A phenylalanine sits on a loop of the flagellar assembly factor FliW, from an unclassified Clostridium, amid hydrophobic side chains bordered by acidic and polar ones. This patch is the target site for a 67-residue minibinder with three helices.

Target sequence: MKFKTEINGVIDFDEKDVIVFKHGLPGFENLNKFVLMELDEYSPFKILHSIEDKNVGMVTISPFHVMGDYEIDLSNNVIEELNIDNAEDVLVLSTVTLNNQVSKFTTNLRAPIIVNLKNNLGYQIILDEEKYSIKHSLNKE

Starting binder: RSAFEAFMEMAAALGLTLEEALELLEAIYEEMERRMEGASEEARERFRRLYERFKRFFEMLLRFARR

A model of the two together, with the target as the first chain:
Amino acid sequence: MKFKTEINGVIDFDEKDVIVFKHGLPGFENLNKFVLMELDEYSPFKILHSIEDKNVGMVTISPFHVMGDYEIDLSNNVIEELNIDNAEDVLVLSTVTLNNQVSKFTTNLRAPIIVNLKNNLGYQIILDEEKYSIKHSLNKE
Amino acid sequence: RSAFEAFMEMAAALGLTLEEALELLEAIYEEMERRMEGASEEARERFRRLYERFKRFFEMLLRFARR
């Protein structure tokens, strides 16, 4: 299947790889279907792109890659909503906010996106903990 | 730690923009290509593919940043 994006060219994807957000994402509540683009196997960045709106895509990174002691507790509601059986099947993504200056890239560690890789159901959660920043720097100081 | 991460850290430490990072990447590639004239064709091809991956990634980031 093919989907033409505004800035990332044509996405060639299989129906089985479509990630479904039943309630959409915050800010994009009418968009339910996304694909995860891996541009390079050595890059920590991935693109989560809508297949319903050519203008909606976001850069993501694993929060565990950015913060080694990163932890999340999934509520029973989220576990049931996503039909999560095993922690091994869970992919966690954190959105990246880009800047013209590389030193100013940040990631939102407070609002991770959760994907069950067994069924490709996704859900964005918001953590209550004050220790996770919405503008965590990607660069070491 | 990957080559992508090392380059990103260097670009950040140098205070580069995404455009400047792309220019630096190209300059590094051109210099290394000259230094690899005696290397095997396989080694040169692997290095070229790595450069093309970095370039494509940074061009994508630049397009997102300009939105």
């Amino acid at each position: 299947m093919k989907f033409k994006t505004e800035i990332n060219g044509v996405i060639d994807f299989d129906e089985k790889d479509v990630i479904v957000f039943k309630h959409g994402l915050p800010g994009f509540e009418n968009l339910n279907k996304f694909v995860l683009m891996e541009l390079d196997e050595y890059s920590p960045f991935k693109i989560l792109h809508s297949i319903e709106d050519k203008n909606v895509g976001m850069v993501t990174i694993s929060p565990f890659h950015v913060m080694g002691d990163y932890e999340i507790d999934l509520s029973n509601n989220v576990i049931e909503e996503l039909n999560i059986d095993n922690a091994e099947d869970v992919l966690v993504l954190s959105t990246v906010t880009l800047n013209n200056q590389v030193s100013k890239f940040t990631t939102n560690l407070r609002a991770p996106i959760i994907v069950n890789l067994k069924n490709n159901l996704g859900y964005q959660i918001i953590l209550d903990e004050e220790k996770y920043s919405i503008k965590h720097s990607l660069n070491k100081e | 730690r990957s080559a992508f991460e090392a380059f990103m850290e260097m670009a950040a430490a140098l205070g580069l923009t995404l455009e400047e990072a792309l220019e630096l990447l190209e300059a590094i590639y051109e210099e290394m290509e000259r230094r690899m004239e005696g290397a095997s064709e396989e080694a040169r091809e692997r290095f070229r593919r790595l450069y093309e991956r970095f370039k494509r990634f940074f061009e994508m980031l630049l397009r997102f940043a300009r939105r």

All structures and binding effects here come from a computer model, not from measurement. Each trial makes mutations in the binder's parent sequence, the best design up to that point.

## Trial 1

Problem: What follows from changing glutamate 9 to leucine and leucine 61 to lysine?

Solution: Predicted binding is weaker, and the parent sequence stays. Binder Glu9 hardly reaches the target, whereas Leu61 rests against the target's Val59, Leu98 and Phe105. The model cannot place the variant reliably, plausibly because lysine brings a charge into that hydrophobic cluster.

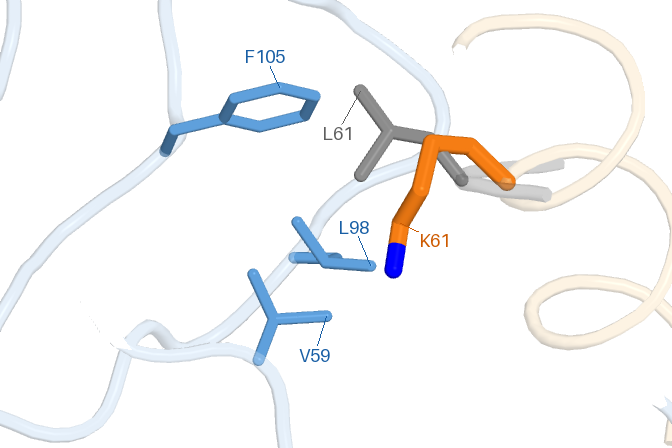
Leucine 61 to lysine, overlaid on the parent pose near target Val59, Leu98 and Phe105, with the old side chain gray, the new orange and target residues blue. In every panel, a dashed line is a polar contact in that particular model; only those that persist from model to model count as bonds in the text.

## Trial 2

Problem: How does the binder fare with arginine 53 to lysine and phenylalanine 64 to leucine?

Solution: It is predicted to bind more tightly, and both mutations are kept. The salt bridge from position 53 moves from target Asp40 to Glu41, and a backbone hydrogen bond to target Tyr42 appears. Binder Leu64 covers less than the ring did, retaining only target Ile7 and Leu98. Either mutation could be responsible.

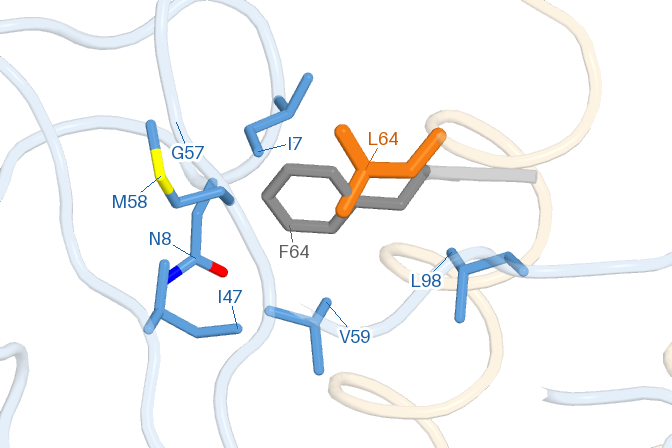
Phenylalanine 64 to leucine, beside target Ile7, Val59 and Leu98.

## Trial 3

Problem: What about alanine 12 to leucine with leucine 64 to methionine?

Solution: Predicted binding is much weaker, so neither stays. Binder Leu12 still meets target Val102 and Ser103 and adds Asn139, but its helix neighbours lose contact with target Val102 and Phe105, as though wedged away. Binder Met64 trades target Leu98 for Met58 and Val59.

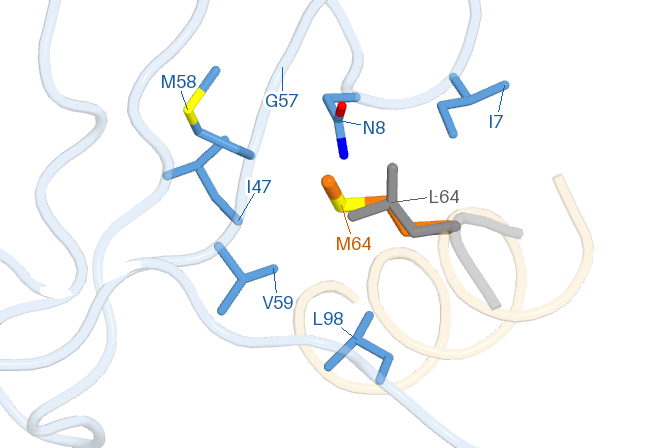
Leucine 64 to methionine, among target Ile7, Met58, Val59 and Leu98.

## Trial 4

Problem: Where do alanine 12 to histidine and leucine 16 to glutamine lead?

Solution: By the model, this variant is far less likely to bind, and it is dropped. In the parent sequence, Ala12 lies against target Val102 and Ser103, while binder Leu16 hydrogen-bonds to that valine, backbone to backbone. No dependable complex emerges; histidine may be too bulky for so close an approach.

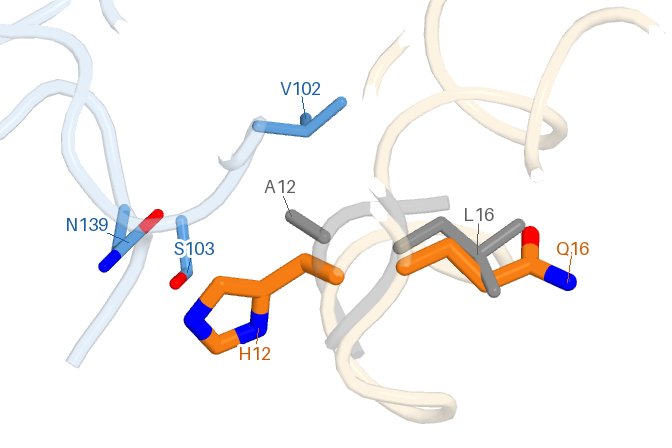
Alanine 12 to histidine and leucine 16 to glutamine, near target Val102, Ser103 and Asn139.

## Trial 5

Problem: Take glutamate 5 to aspartate, leucine 18 to phenylalanine and phenylalanine 57 to methionine. What happens?

Solution: The set is predicted to impair binding severely and is discarded. It alters three contact points: Glu5 on target Pro44 and His65, Leu18 on target Val102 and Phe105, and Phe57 on target Tyr42, Phe45 and Ile47. With the variant's placement uncertain, the blame cannot be divided.

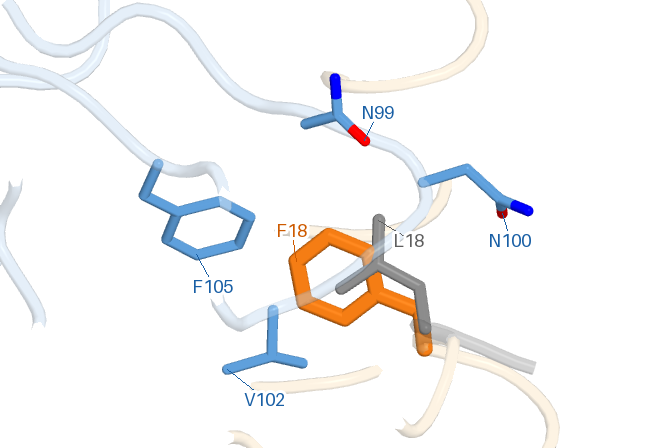
Leucine 18 to phenylalanine, beside target Asn100, Val102 and Phe105.

## Trial 6

Problem: Do glycine 15 to alanine, phenylalanine 57 to histidine and arginine 67 to serine help or hurt?

Solution: The variant is predicted to bind more weakly, so the parent sequence stands. Binder His57 leaves target Tyr42, Phe45 and Ile47 for Leu39, Asp40 and Ser43, suggesting that a polar ring suits the hydrophobic spot poorly. Binder Ser67 loses arginine's hydrogen bonds to target Asn55, and binder Ala15 makes no lasting contact.

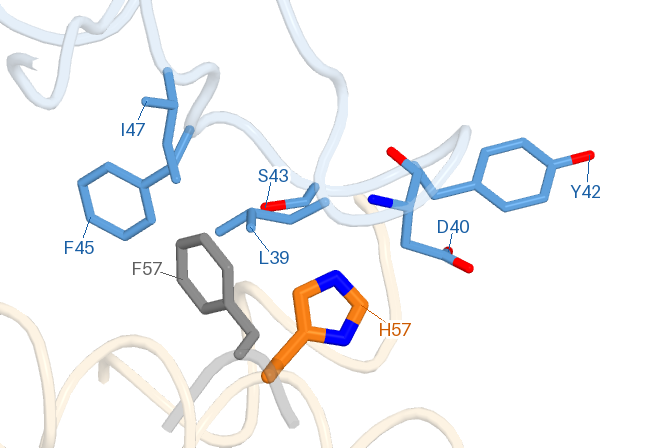
Phenylalanine 57 to histidine, with target Asp40, Tyr42, Phe45 and Ile47.

## Trial 7

Problem: What comes of alanine 65 to valine, arginine 66 to asparagine and arginine 67 to glutamine?

Solution: Predicted binding is stronger, and all three enter the parent sequence. Binder Val65 settles against target Leu98, which alanine only grazed, and binder Leu61 gains target Phe105. Position 66 stays off the interface. The added hydrophobic contact may outweigh the hydrogen bonds to target Asn55 lost at position 67.

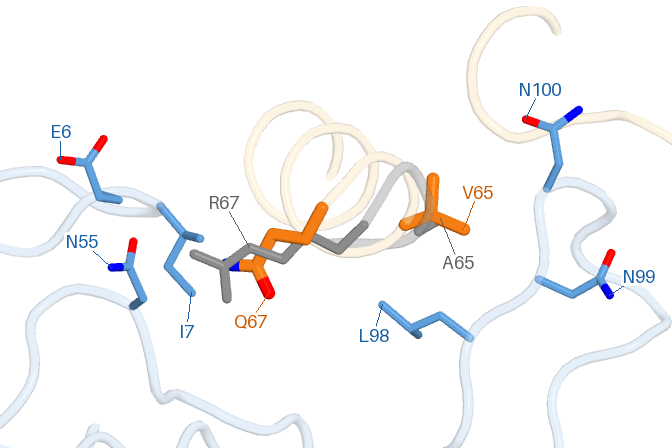
Arginine 67 to glutamine and alanine 65 to valine, near target Ile7, Asn55 and Leu98.

## Trial 8

Problem: How does the model respond to phenylalanine 54 to methionine, leucine 61 to aspartate and glutamine 67 to isoleucine?

Solution: It predicts much weaker binding, and none is kept. The binder shifts: Asp61 abandons target Leu98 and Phe105, Met54 loses target Glu41, and Ile67 lands on target Phe28. The cost of burying a charge at position 61 is a likely cause.

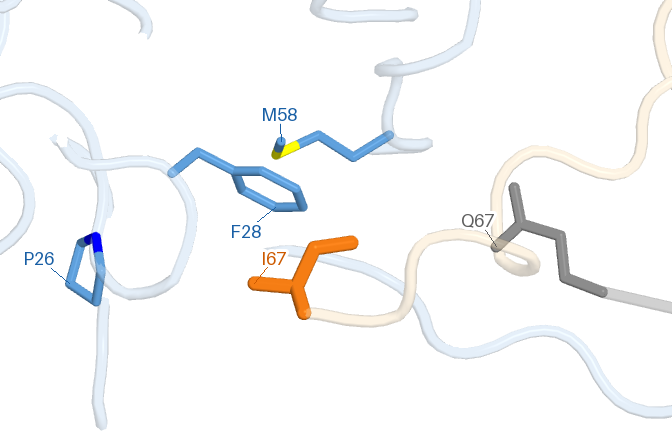
Glutamine 67 to isoleucine, with the parent overlaid on the variant's pose, near target Pro26, Phe28 and Met58.

## Trial 9

Problem: What should we expect from glutamate 5 to methionine, alanine 12 to leucine and leucine 64 to threonine?

Solution: Binding becomes far less likely, by the model, and the parent sequence is unchanged. There is no trustworthy pose to inspect. Methionine cannot reproduce glutamate's hydrogen bond to target His65, threonine offers target Ile7 and Leu98 less hydrophobic surface, and a larger residue 12 may crowd target Val102.

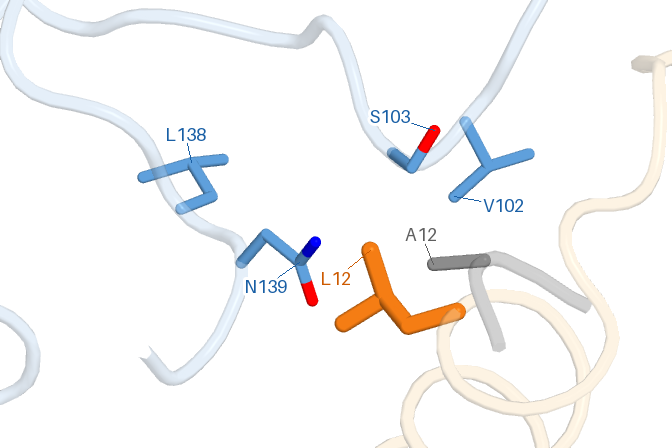
Alanine 12 to leucine, beside target Val102, Ser103 and Asn139.

## Trial 10

Problem: Which way do lysine 53 to asparagine and leucine 61 to methionine move the design?

Solution: The pair is predicted to improve binding and is carried forward. Binder Asn53 lies against target Leu39 and Glu41 without the salt bridge, which thus appears dispensable. Binder Met61 keeps target Leu98 and Phe105, consistent with a preference for hydrophobic side chains here, and binder Phe57 gains target Val59.

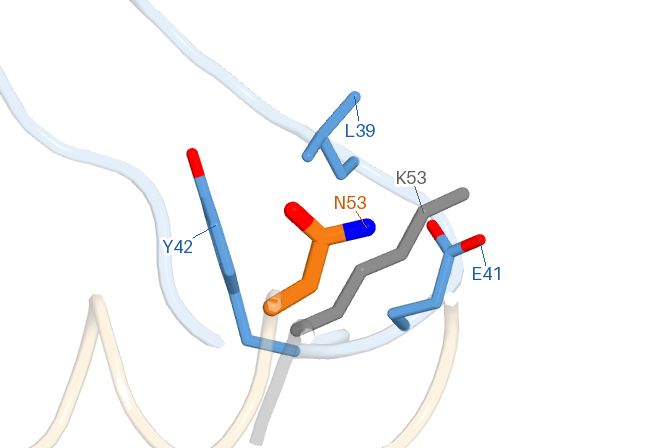
Lysine 53 to asparagine, with target Leu39, Glu41 and Tyr42.

## Trial 11

Problem: What is the effect of glutamate 9 to glutamine and leucine 50 to threonine?

Solution: Predicted binding is about the same, so the parent sequence remains. Binder Gln9 merely brushes target Asn139, where glutamate had no stable contact, and binder Thr50 meets target Glu41 as leucine did.

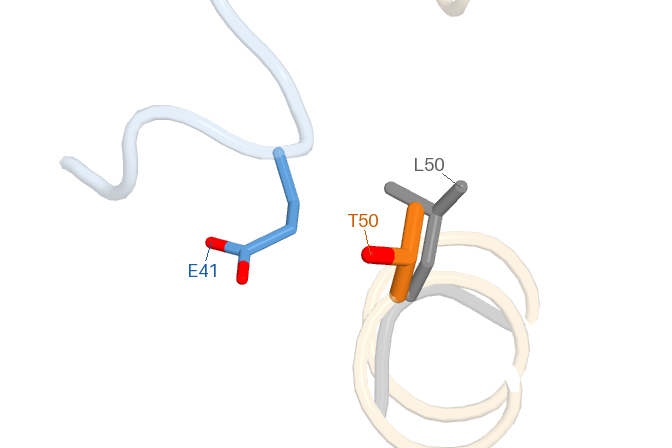
Leucine 50 to threonine, next to target Glu41.

## Trial 12

Problem: Suppose we change alanine 12 to lysine and glutamine 67 to leucine. What then?

Solution: The design is predicted to bind far more weakly and is set aside. Binder Lys12 gains a hydrogen bond to the backbone of target Leu138 but loses Asn139, while binder Leu67 gives up one to target Asn55. These exchanges hardly explain so large a fall, though enlarging residue 12 again accompanies one.

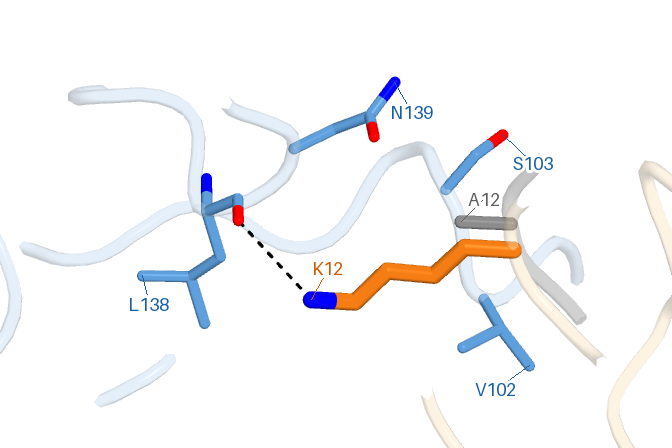
Alanine 12 to lysine, near target Val102, Ser103 and Leu138.

## Trial 13

Problem: How do glutamate 5 to asparagine and methionine 8 to tyrosine play out?

Solution: They are predicted to impair binding, and both are dropped. Binder Tyr8 keeps target Phe105, adds Phe45 and Val102, and hydrogen-bonds to Asn139. However, binder Asn5 loses the hydrogen bond to target His65, and binder Phe57 loses target Val59. Extra contacts at one position need not help the whole interface.

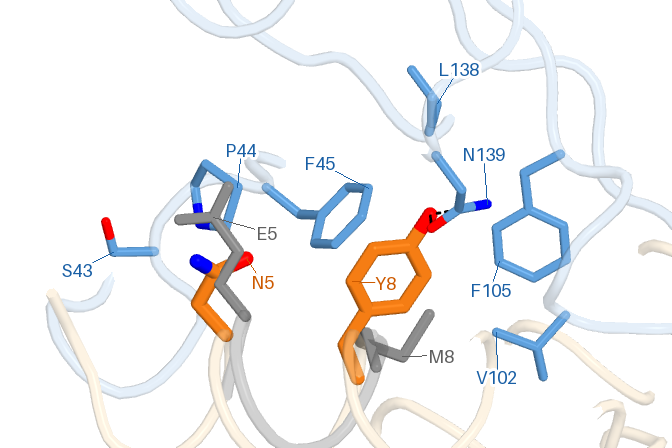
Methionine 8 to tyrosine and glutamate 5 to asparagine, with target Pro44, Phe45, Phe105 and Asn139.

## Trial 14

Problem: What do methionine 8 to arginine, leucine 18 to glutamate and methionine 61 to glutamine do together?

Solution: They make predicted binding much weaker and are not retained. All three original side chains touch target Phe105. Surrounding its ring with charged and polar groups probably dismantles a hydrophobic cluster, and the model finds no convincing arrangement.

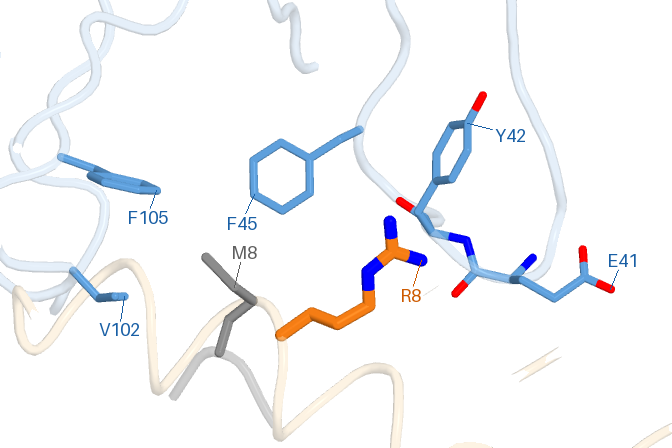
Methionine 8 to arginine, overlaid on the parent pose near target Phe45, Val102 and Phe105.

## Trial 15

Problem: And isoleucine 28 to leucine, methionine 60 to phenylalanine and arginine 63 to alanine?

Solution: Predicted binding is essentially unchanged, and the parent sequence stays. Binder Phe60 keeps target Ile7, Asn8 and Ile47 and adds Val59. Binder Ala63 still touches target Ile7, so arginine's long side chain seems unnecessary. Position 28 lies outside the interface.

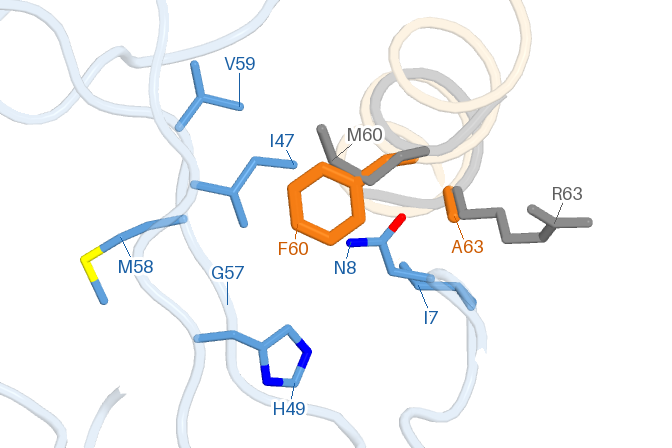
Methionine 60 to phenylalanine and arginine 63 to alanine, near target Ile7, Asn8, Ile47 and Val59.

## Trial 16

Problem: What results from leucine 50 to threonine, phenylalanine 54 to glutamine and leucine 64 to glutamine?

Solution: The variant is predicted to bind more tightly and becomes the parent sequence. Binder Gln54 hydrogen-bonds to the backbone of target Glu41, which a phenylalanine side chain cannot do. Binder Gln64 keeps target Leu98 but loses Ile7. Binder Thr50, still on target Glu41, belonged to a neutral pair in trial 11, so the glutamines are likelier contributors.

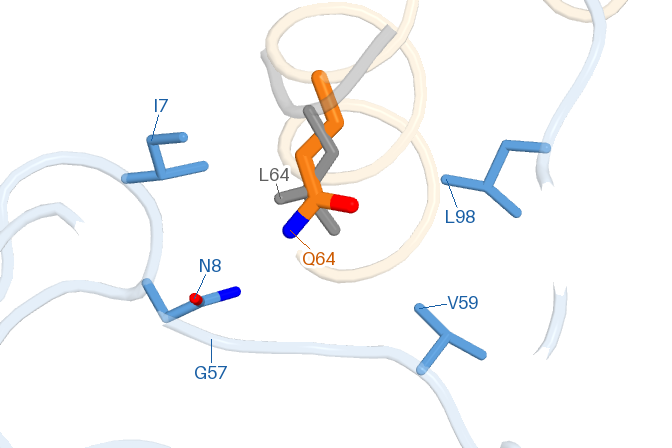
Leucine 64 to glutamine, beside target Ile7, Val59 and Leu98.

## Trial 17

Problem: How does the design take alanine 12 to leucine with phenylalanine 57 to tyrosine?

Solution: It is much less likely to bind, by the model, and neither mutation stays. No reliable pose is found. Tyrosine's hydroxyl may fit poorly among target Tyr42, Phe45, Ile47 and Val59, but binder Leu12, facing target Val102 and Ser103, could account for the loss alone.

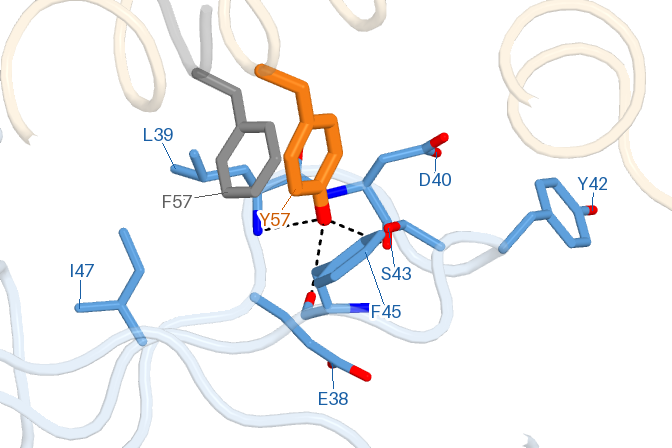
Phenylalanine 57 to tyrosine, among target Tyr42, Phe45 and Ile47.

## Trial 18

Problem: What happens with glutamate 9 to glutamine and arginine 63 to glycine?

Solution: The pair is predicted to impair binding greatly and is rejected. Binder Gly63 scarcely reaches target Ile7, Gln9 has no stable partner, and the binder's Phe4 loses target Glu41 and Tyr42. Since binder Gln9 and Ala63 were each tolerated earlier, glycine is the suspect, perhaps because it loosens the third helix.

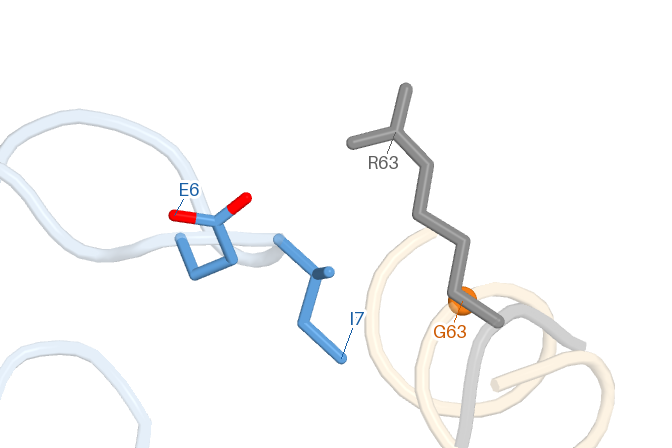
Arginine 63 to glycine, next to target Glu6 and Ile7.

## Trial 19

Problem: Where do glutamate 5 to tryptophan, leucine 16 to alanine and glutamine 54 to serine leave the binder?

Solution: Predicted binding is weaker, and the parent sequence holds. Binder Trp5 spreads over target Pro44, Phe45, Ile61 and His65 but forfeits the hydrogen bond to that histidine. This loss may matter, since the binder's Ala16 and Ser54 preserve their hydrogen bonds to the target backbone.

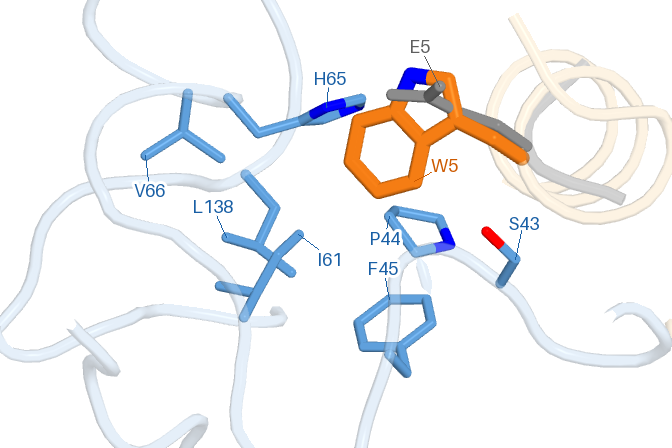
Glutamate 5 to tryptophan, with target Pro44, Phe45, Ile61 and His65.

## What FliW asks of a binder

The best design comes from trial 16 and also carries changes from trials 2, 7 and 10. It is predicted to bind far more tightly than the start, with a confidently modelled interface.

Final binder: RSAFEAFMEMAAALGLTLEEALELLEAIYEEMERRMEGASEEARERFRRTYENQKRFFEMMLRQVNQ

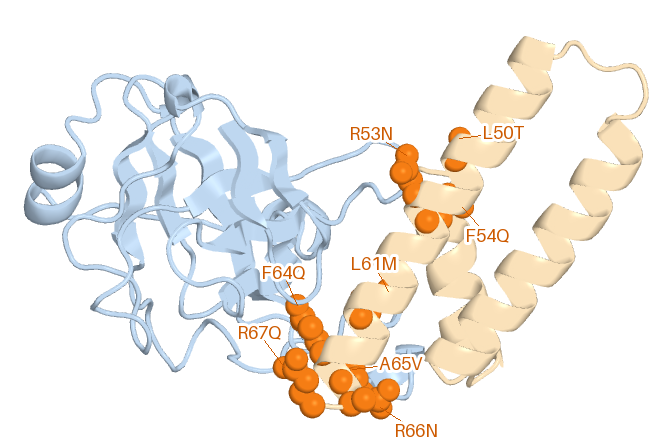
The final complex, with the target pale blue, the binder pale orange and side chains that differ from the start as orange spheres.

Because mutations always came in groups, the lessons for single positions are inferences. The predictions favor a hydrophobic centre: binder Met8, Leu18 and Met61 around target Phe105, binder Phe57 against target Tyr42, Phe45, Ile47 and Val59, and binder Val65 on target Leu98. Position 60 accepts methionine or phenylalanine. They also favor a small alanine at position 12, near where the binder's backbone pairs with target Asn100 and Val102.

Around that centre, they favor polar side chains: binder Glu5 hydrogen-bonded to target His65, uncharged Asn53 and Gln54 beside target Glu41, and glutamine as a workable choice at position 64. They argue against bulk at binder position 12, charge at 61, polar groups around target Phe105, replacing binder Phe57, and glycine at position 63 in the third helix.